# Nanobody mutations against a DUF1797 family protein

The target is a DUF1797 family protein from Streptococcaceae.

Target sequence: MKSHLLAIMNRLNRLVEGGDPKETYNFEREGEVMLTVSYSPEDEAFALRYPKQKDASLFDDIDLVAIEIYDMIY

Starting nanobody, numbered sequentially along the chain: QVQLQESGGGLVQAGGSLRLSCKASGISIRGLELTWYRQAPGKERELVALIDPDLVTVTVDSVKGRFTISRDNVQNTVYLEMNNLKPEDTAVYYCNAKEVLLGIQYWGQGTQVTVSS

Computed backbone of the complex, before any changes:
């Protein structure tokens, strides 16, 4: 049995625990970057960047971030 | 007995390429999350790239566009293709396999990659 949401939460928690706002995870499917995610300890929020979008969207709810990643990727 | 064995490391000039392999035995990698980590001297082990059972990948910015992770479930092997290597890529590279739901992890012993300028 597998859980995409649990896997995503593990990856997000790793970013939070790392505490480096410059560490960025590029979520890819079929060689294409679908979403870029980083965490800002200063803002206590995740920054999500979509392809072709200039500005990041800020989210302070890890559950919503996990759901958004799931929807974008799976 | 479960074992992960990395290979393909070595010394290479900056701008060069290497392909790392991690062969699993005693367990099928099908259904597992596979990750390459690296650790440079005096630094914490860091995630480099990850691939899940559905071929979704995560890569860190420092290697984006240069490193590609892939899996071969028939050969029970995960790969890391490393291109345009830089001295800052010098590290021991570790293979990790994880059963996500149960949290069970397996680690390889590591393979050294050294990139000279």
């Amino acid at each position: 049995m597998k859980s995409h949401l649990l896997a995503i939460m593990n990856r997000l928690n790793r970013l939070v625990e790392g505490g480096d706002p410059k560490e960025t995870y590029n979520f890819e499917r079929e060689g294409e970057v679908m979403l870029t995610v980083s965490y800002s300890p200063e803002d206590e929020a995740f920054a999500l960047r979509y392809p072709k979008q200039k500005d990041a969207s800020l989210f302070d709810d890890i559950d919503l971030v996990a759901i958004e990643i799931y929807d974008m990727i799976y | 007995q479960v074992q992960l064995q990395e290979s393909g490391g070595g010394l290479v000039q900056a701008g060069g390429s290497l392909r790392l392999s991690c062969k699993a035995s005693g367990i099928s990698i099908r259904g597992l999350e596979l990750t390459w980590y690296r650790q440079a001297p005096g630094k914490e082990r860091e995630l480099v790239a990850l691939i899940d059972p559905d071929l979704v990948t995560v890569t860190v910015d420092s290697v984006k566009g240069r490193f590609t992770i892939s899996r071969d479930n028939v050969q029970n092997t995960v790969y890391l293709e490393m291109n345009n290597l830089k001295p800052e890529d010098t590290a021991v590279y570790y293979c990790n396999a994880k059963e996500v739901l149960l949290g069970i992890q397996y680690w390889g012993q590591g393979t050294q990659v050294t990139v000279s300028s």

All structures and outcomes below are computed with a structural model and, though plausible, have not been checked by experiment.

## 1. Position 98

The binder mutation K98->L, in CDR3, gives stronger predicted binding. The lysine only grazes target N10, and the leucine lightly touches both N10 and R14. Removing a positive charge near a target arginine may matter more than this faint packing. Elsewhere, binder D52 gains a salt bridge to target R11, while binder T57 loses a hydrogen bond to target E28. This variant becomes the template, the design on which further trials build.

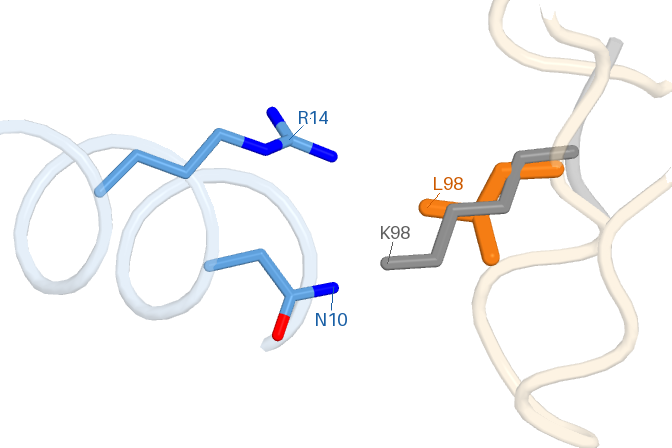
K98->L beside target N10 and R14, with the old side chain gray, the new one orange and target residues blue. Here and below, any dashes link polar atoms that lie close in one sampled model; the discussion ignores those that don't recur across predictions.

## 2. Positions 50, 52 and 101

With L50->W, D52->R and L101->S, predicted binding is much weaker, and the binder finds no reliable placement. In the template, CDR2 residue L50 packs against target R11, D52 pairs with R11 and hydrogen-bonds to target Y74, and CDR3 residue L101 rests on target M1. An arginine at 52 could turn attraction into repulsion, although the three mutations cannot be separated. The template is kept.

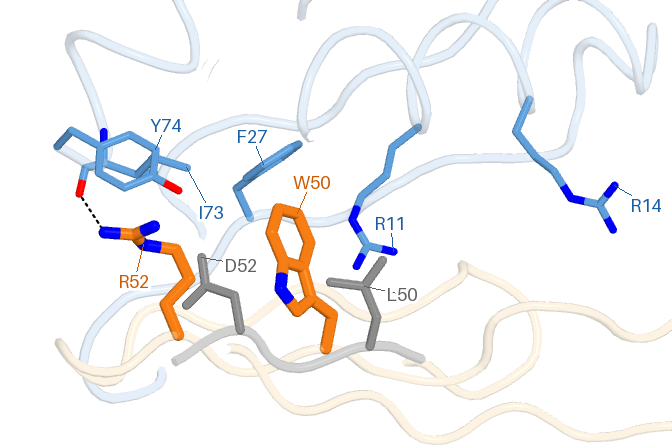
D52->R and L50->W near target R11, R14 and Y74.

## 3. Positions 57, 58 and 98

Predicted binding is far weaker for T57->R, V58->L and L98->W. In CDR2, R57 keeps the backbone hydrogen bond to target E28, and L58 adds target R11 to the valine's contacts with Y25 and F27. W98 packs against target N10, while framework V60 loses contact with target E23. These contacts do not explain so large a drop, and none of the mutations is retained.

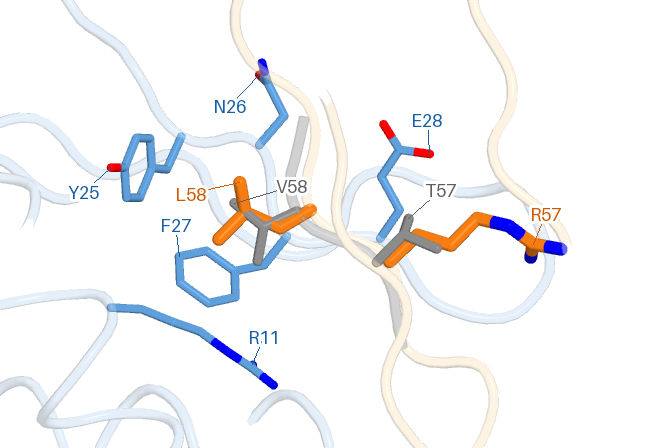
V58->L and T57->R with target R11, Y25, F27 and E28.

## 4. Positions 56, 58 and 59

Combining V56->L, V58->M and T59->R in CDR2 makes predicted binding much weaker. L56 keeps its contact with target Y74 but trades I73 for R29, and M58 reaches target R11. R59 preserves the backbone bonds to target N26 and adds a salt bridge to E28. All three replace short, beta-branched side chains, which may be better suited to pairing with the target's strand. The template stands.

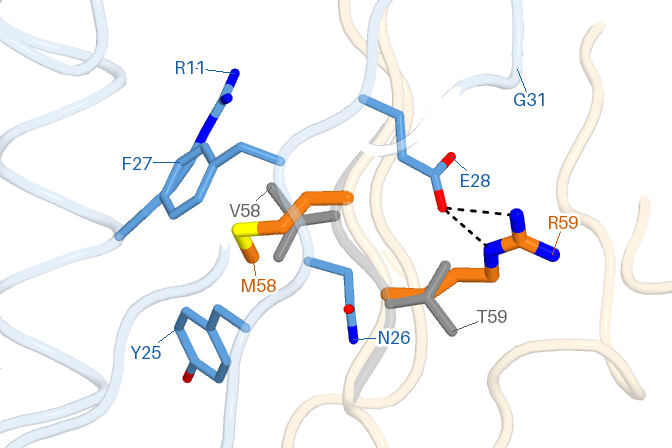
T59->R and V58->M with target R11, Y25, N26, F27 and E28.

## 5. Positions 50 and 101

Predicted binding is stronger with L50->D and L101->W. Where the leucine at 50 merely packs against target R11, the aspartate forms salt bridges with both R11 and R14, matching the charge of this helix face. W101 extends the contact with target M1 to S3 and L6. Binder V56 gains a backbone hydrogen bond to R11, while binder E33 loses its salt bridge to that arginine and binder Y37 its hydrogen bond to R14. Either mutation could contribute, and both enter the template.

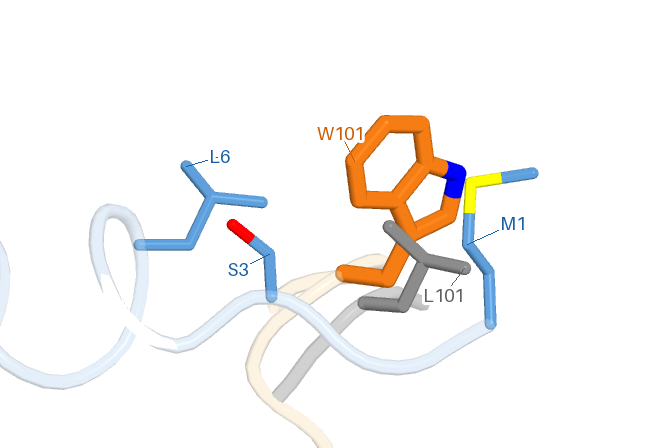
L101->W with target M1, S3 and L6.

## 6. Positions 31, 33 and 57

The mutations G31->D and E33->I in CDR1, with T57->V in CDR2, yield stronger predicted binding. D31 brushes target M1 and K2, where the glycine has no lasting contact. E33, by now only skimming target A7 and R11, gives way to an isoleucine that packs on A7. V57 keeps the backbone bond to target E28 and also packs against that residue. Replacing underused polar groups with nonpolar ones may help, though no mutation is isolated. All three are carried forward.

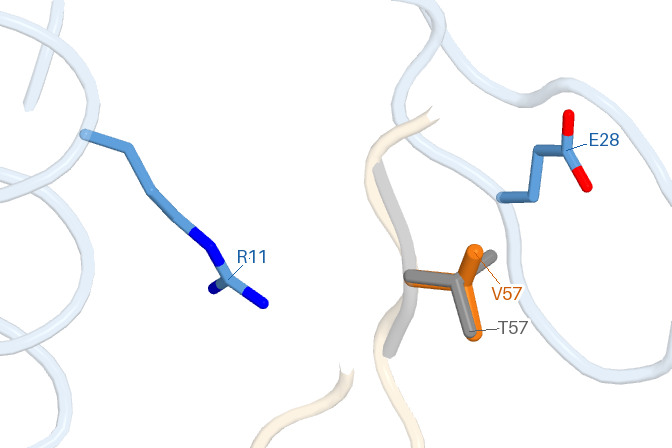
T57->V with target R11 and E28.

## 7. Positions 50, 52 and 98

For D50->S, D52->E and L98->I, predicted binding is far weaker, with no dependable model of the complex. Serine cannot reproduce the salt bridges from binder D50 to target R11 and R14, and glutamate lengthens the side chain that links R11 and Y74. Isoleucine reshapes the residue lying against target N10. The lost charge is a plausible cause, and the template is unchanged.

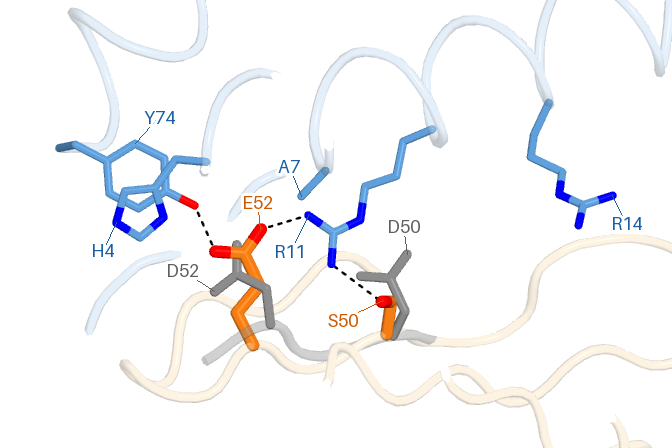
D52->E and D50->S near target R11, R14 and Y74.

## 8. Positions 50, 52 and 59

Together, D50->Q, D52->Y and T59->H give much weaker predicted binding. The variant's placement is uncertain, so only the template's contacts can be read. Both aspartates facing target R11 lose their charge, and the threonine that bonds to target N26 and E28 is replaced. Leaving the arginine without these acidic partners is probably costly. The mutations are dropped.

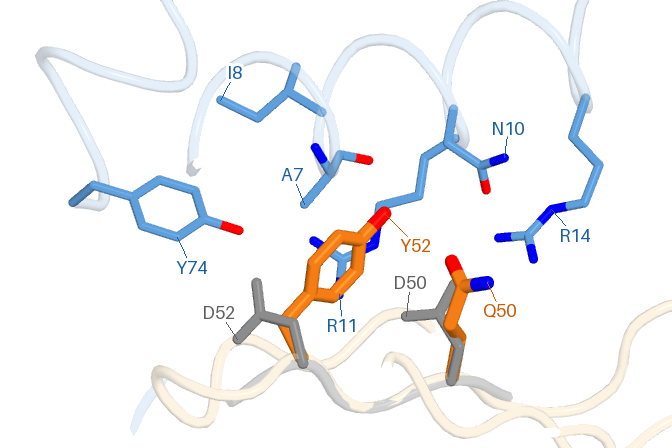
D52->Y and D50->Q, laid onto the template's pose, near target R11, R14 and Y74.

## 9. Positions 54 and 56

Predicted binding becomes much weaker with D54->L and V56->E, and no convincing arrangement emerges. In the template's CDR2, D54 forms a salt bridge with target K2 and a hydrogen bond with H4, while V56 packs against target I73 and Y74. The pair removes a charge from a polar site and puts one on a hydrophobic patch, and either mismatch could be responsible. The template remains.

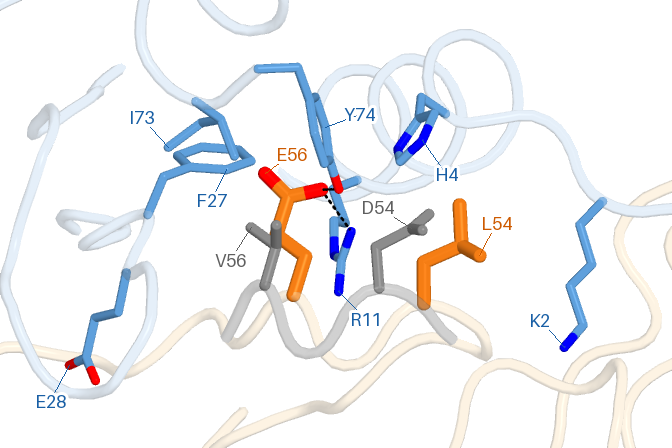
V56->E and D54->L near target K2, H4, I73 and Y74.

## 10. Positions 31, 52 and 100

The variant with D31->T, D52->E and V100->T has far weaker predicted binding. E52 retains the salt bridge to target R11 and the hydrogen bond to Y74, but no longer packs against Y74, and neither does binder D54. In CDR3, the valine's packing on target L6 gives way to glancing threonine contacts, while T31 only brushes target K2. Keeping the charge at 52 is not enough here, perhaps because packing loosens at two sites. The variant is set aside.

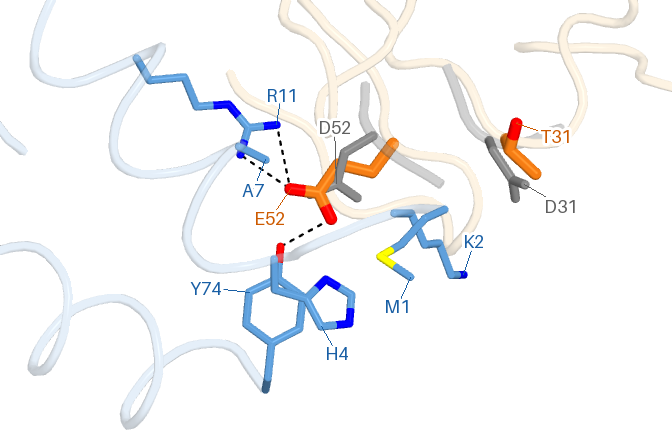
D52->E and D31->T with target M1, K2, R11 and Y74.

## 11. Positions 50 and 98

Restoring two starting residues with D50->L and L98->K leaves predicted binding much weaker, without a trustworthy pose. The salt bridges from position 50 to target R11 and R14 are no longer possible, and a positive charge returns near target N10. The starting design accommodates both residues, but it also has E33 to pair with R11, which may explain the difference. The template keeps D50 and L98.

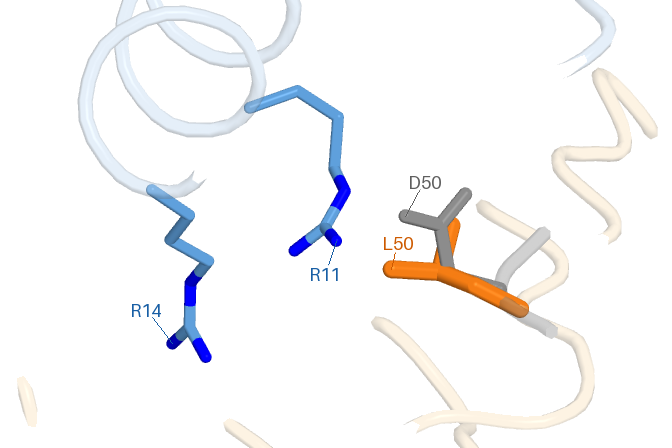
D50->L near target R11 and R14.

## 12. Positions 57 and 101

With V57->I and W101->L, predicted binding is essentially unchanged. I57 has the same backbone bond and packing with target E28 as the valine, and L101 covers target M1 and L6 as the tryptophan does. Both sites appear to accept more than one hydrophobic side chain, which suggests that D50 supplies most of the gain in trial 5. The template stays as it is.

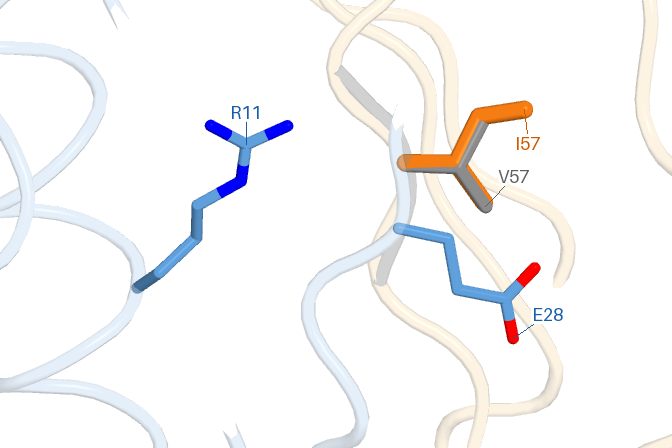
V57->I with target R11 and E28.

## 13. Position 31

The single mutation D31->N leaves predicted binding about the same. Both side chains make only marginal contact with target M1 and K2, and framework K64 picks up a hydrogen bond to target N26. The negative charge at 31 therefore seems dispensable, despite the nearby lysine. D31 remains in the template.

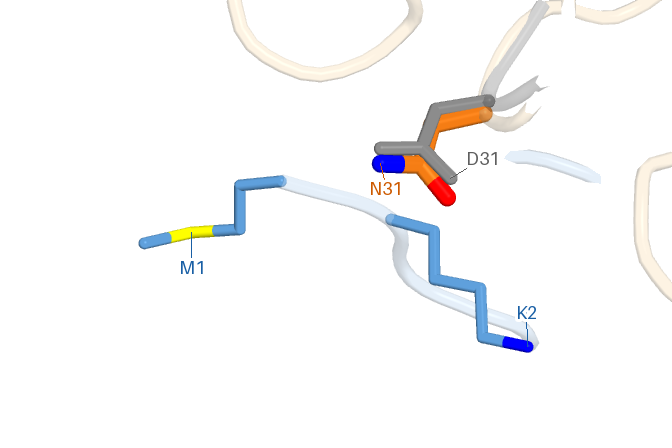
D31->N with target M1 and K2.

## 14. Position 52

On its own, D52->Y makes predicted binding far weaker. The tyrosine packs against target A7 but gives up the aspartate's salt bridge to R11 and hydrogen bond to Y74. Its neighbors are disturbed too: binder D50 loses its salt bridge to target R14, and binder D54 its bonds to target K2 and H4. New contacts, including one from binder T35 to R11, do not compensate. The small acid seems to organize the surrounding polar network, and it is retained.

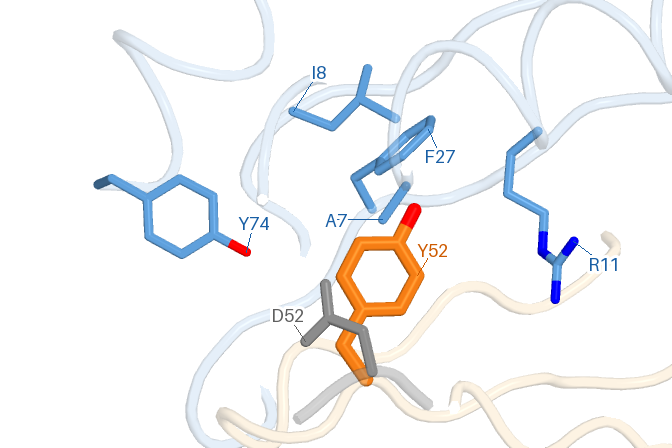
D52->Y with target A7, R11 and Y74.

## 15. Positions 52 and 101

Predicted binding is much weaker for D52->Q with W101->M. Q52 still hydrogen-bonds to target Y74 but has no salt bridge to R11. Binder D54 also loses its pairing with target K2, and binder V56 its backbone bond to R11. M101 touches target M1 but not L6. Since position 101 tolerates leucine, the change at 52 is the likelier cause. Neither mutation is adopted.

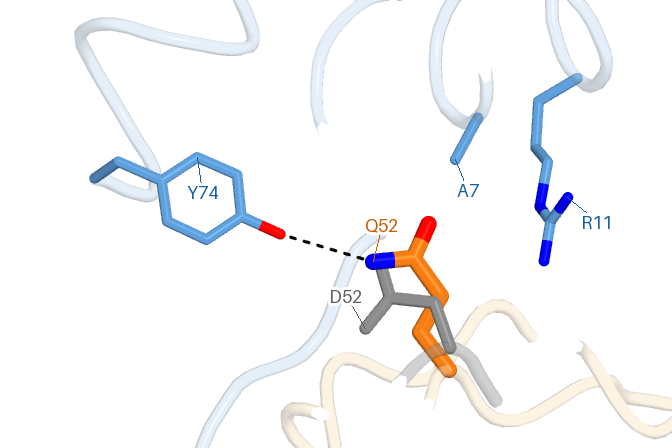
D52->Q with target A7, R11 and Y74.

## 16. Positions 50, 56 and 59

Introducing D50->G, V56->E and T59->Q results in far weaker predicted binding and an uncertain placement. Glycine removes the side chain that bridges target R11 and R14, glutamate replaces the valine on target I73 and Y74, and glutamine replaces the threonine beside target N26 and E28. The new acid at 56 apparently cannot stand in for the one at 50. The template is unaltered.

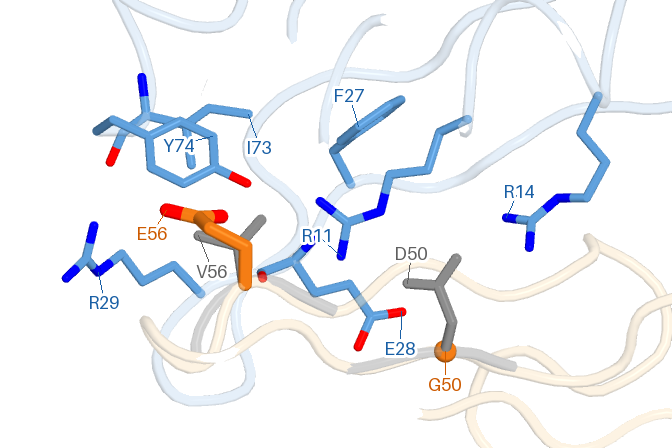
V56->E and D50->G, laid onto the template's pose, near target R11, R14, I73 and Y74.

## 17. Position 50

With D50->Q alone, predicted binding is much weaker. A hydrogen bond to target R11 replaces the salt bridges to R11 and R14. Binder D52 also stops packing against target R11 and Y74, and binder V56 loses its backbone bond to R11. Framework Y37 gains a hydrogen bond to R14, but neutral partners appear to serve these arginines less well than a compact acid. D50 stays.

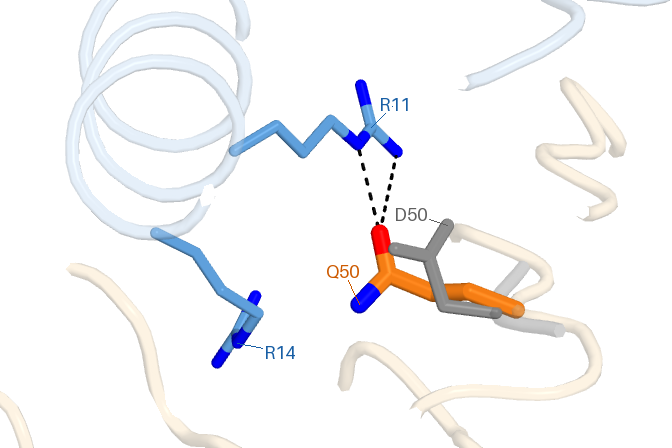
D50->Q with target R11 and R14.

## 18. Positions 50, 56 and 98

The combination D50->Y, V56->I and L98->Y has far weaker predicted binding, and its position on the target is unresolved. Larger side chains replace those contacting target R11 and R14, I73 and Y74, and N10, respectively. Crowding is possible, but the previous trial suggests that losing D50 could suffice. The template is retained.

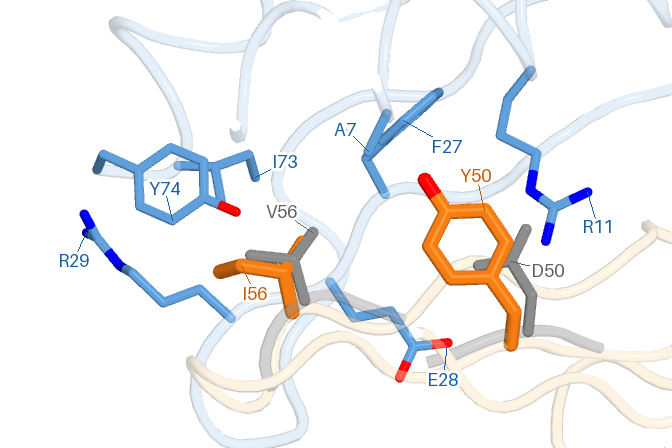
V56->I and D50->Y near target R11, I73 and Y74.

## What the predictions favor

The best design is the template from trial 6, carrying G31->D, E33->I, L50->D, T57->V, K98->L and L101->W. Its interface is modelled with confidence, and its predicted binding is much stronger than that of the starting nanobody.

Final sequence: QVQLQESGGGLVQAGGSLRLSCKASGISIRDLILTWYRQAPGKERELVADIDPDLVVVTVDSVKGRFTISRDNVQNTVYLEMNNLKPEDTAVYYCNALEVWLGIQYWGQGTQVTVSS

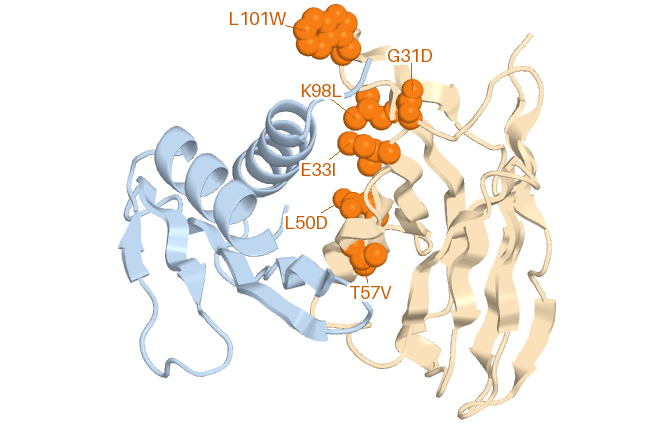
The final complex, with the target pale blue, the binder pale orange and side chains that differ from the start as orange spheres.

Above all, the predictions favor aspartates at binder positions 50 and 52, where D50 pairs with target R11 and R14, and D52 links target R11 and Y74. Single mutations support both. Binder D54 extends this acidic patch to target K2 and H4, although it is never tested alone.

Along the target's N26 to E28 strand, the favored design makes backbone hydrogen bonds through binder positions 57 and 59, with valine or isoleucine at 57 and threonine at 59. Binder V56 packs on target I73 and Y74, and binder V58 on target Y25 and F27. Nonpolar side chains also suit the target's helix and N-terminus: binder I33 meets A7, L98 meets N10, V100 meets L6, and tryptophan or leucine at 101 covers M1 and L6. Binder position 31 accepts aspartate or asparagine.

The predictions argue against neutralizing or enlarging D50 and D52, and against a lysine at 98. With less certainty, because the mutations come in groups, they also disfavor a charge at 56 and longer side chains at 56, 58 and 59.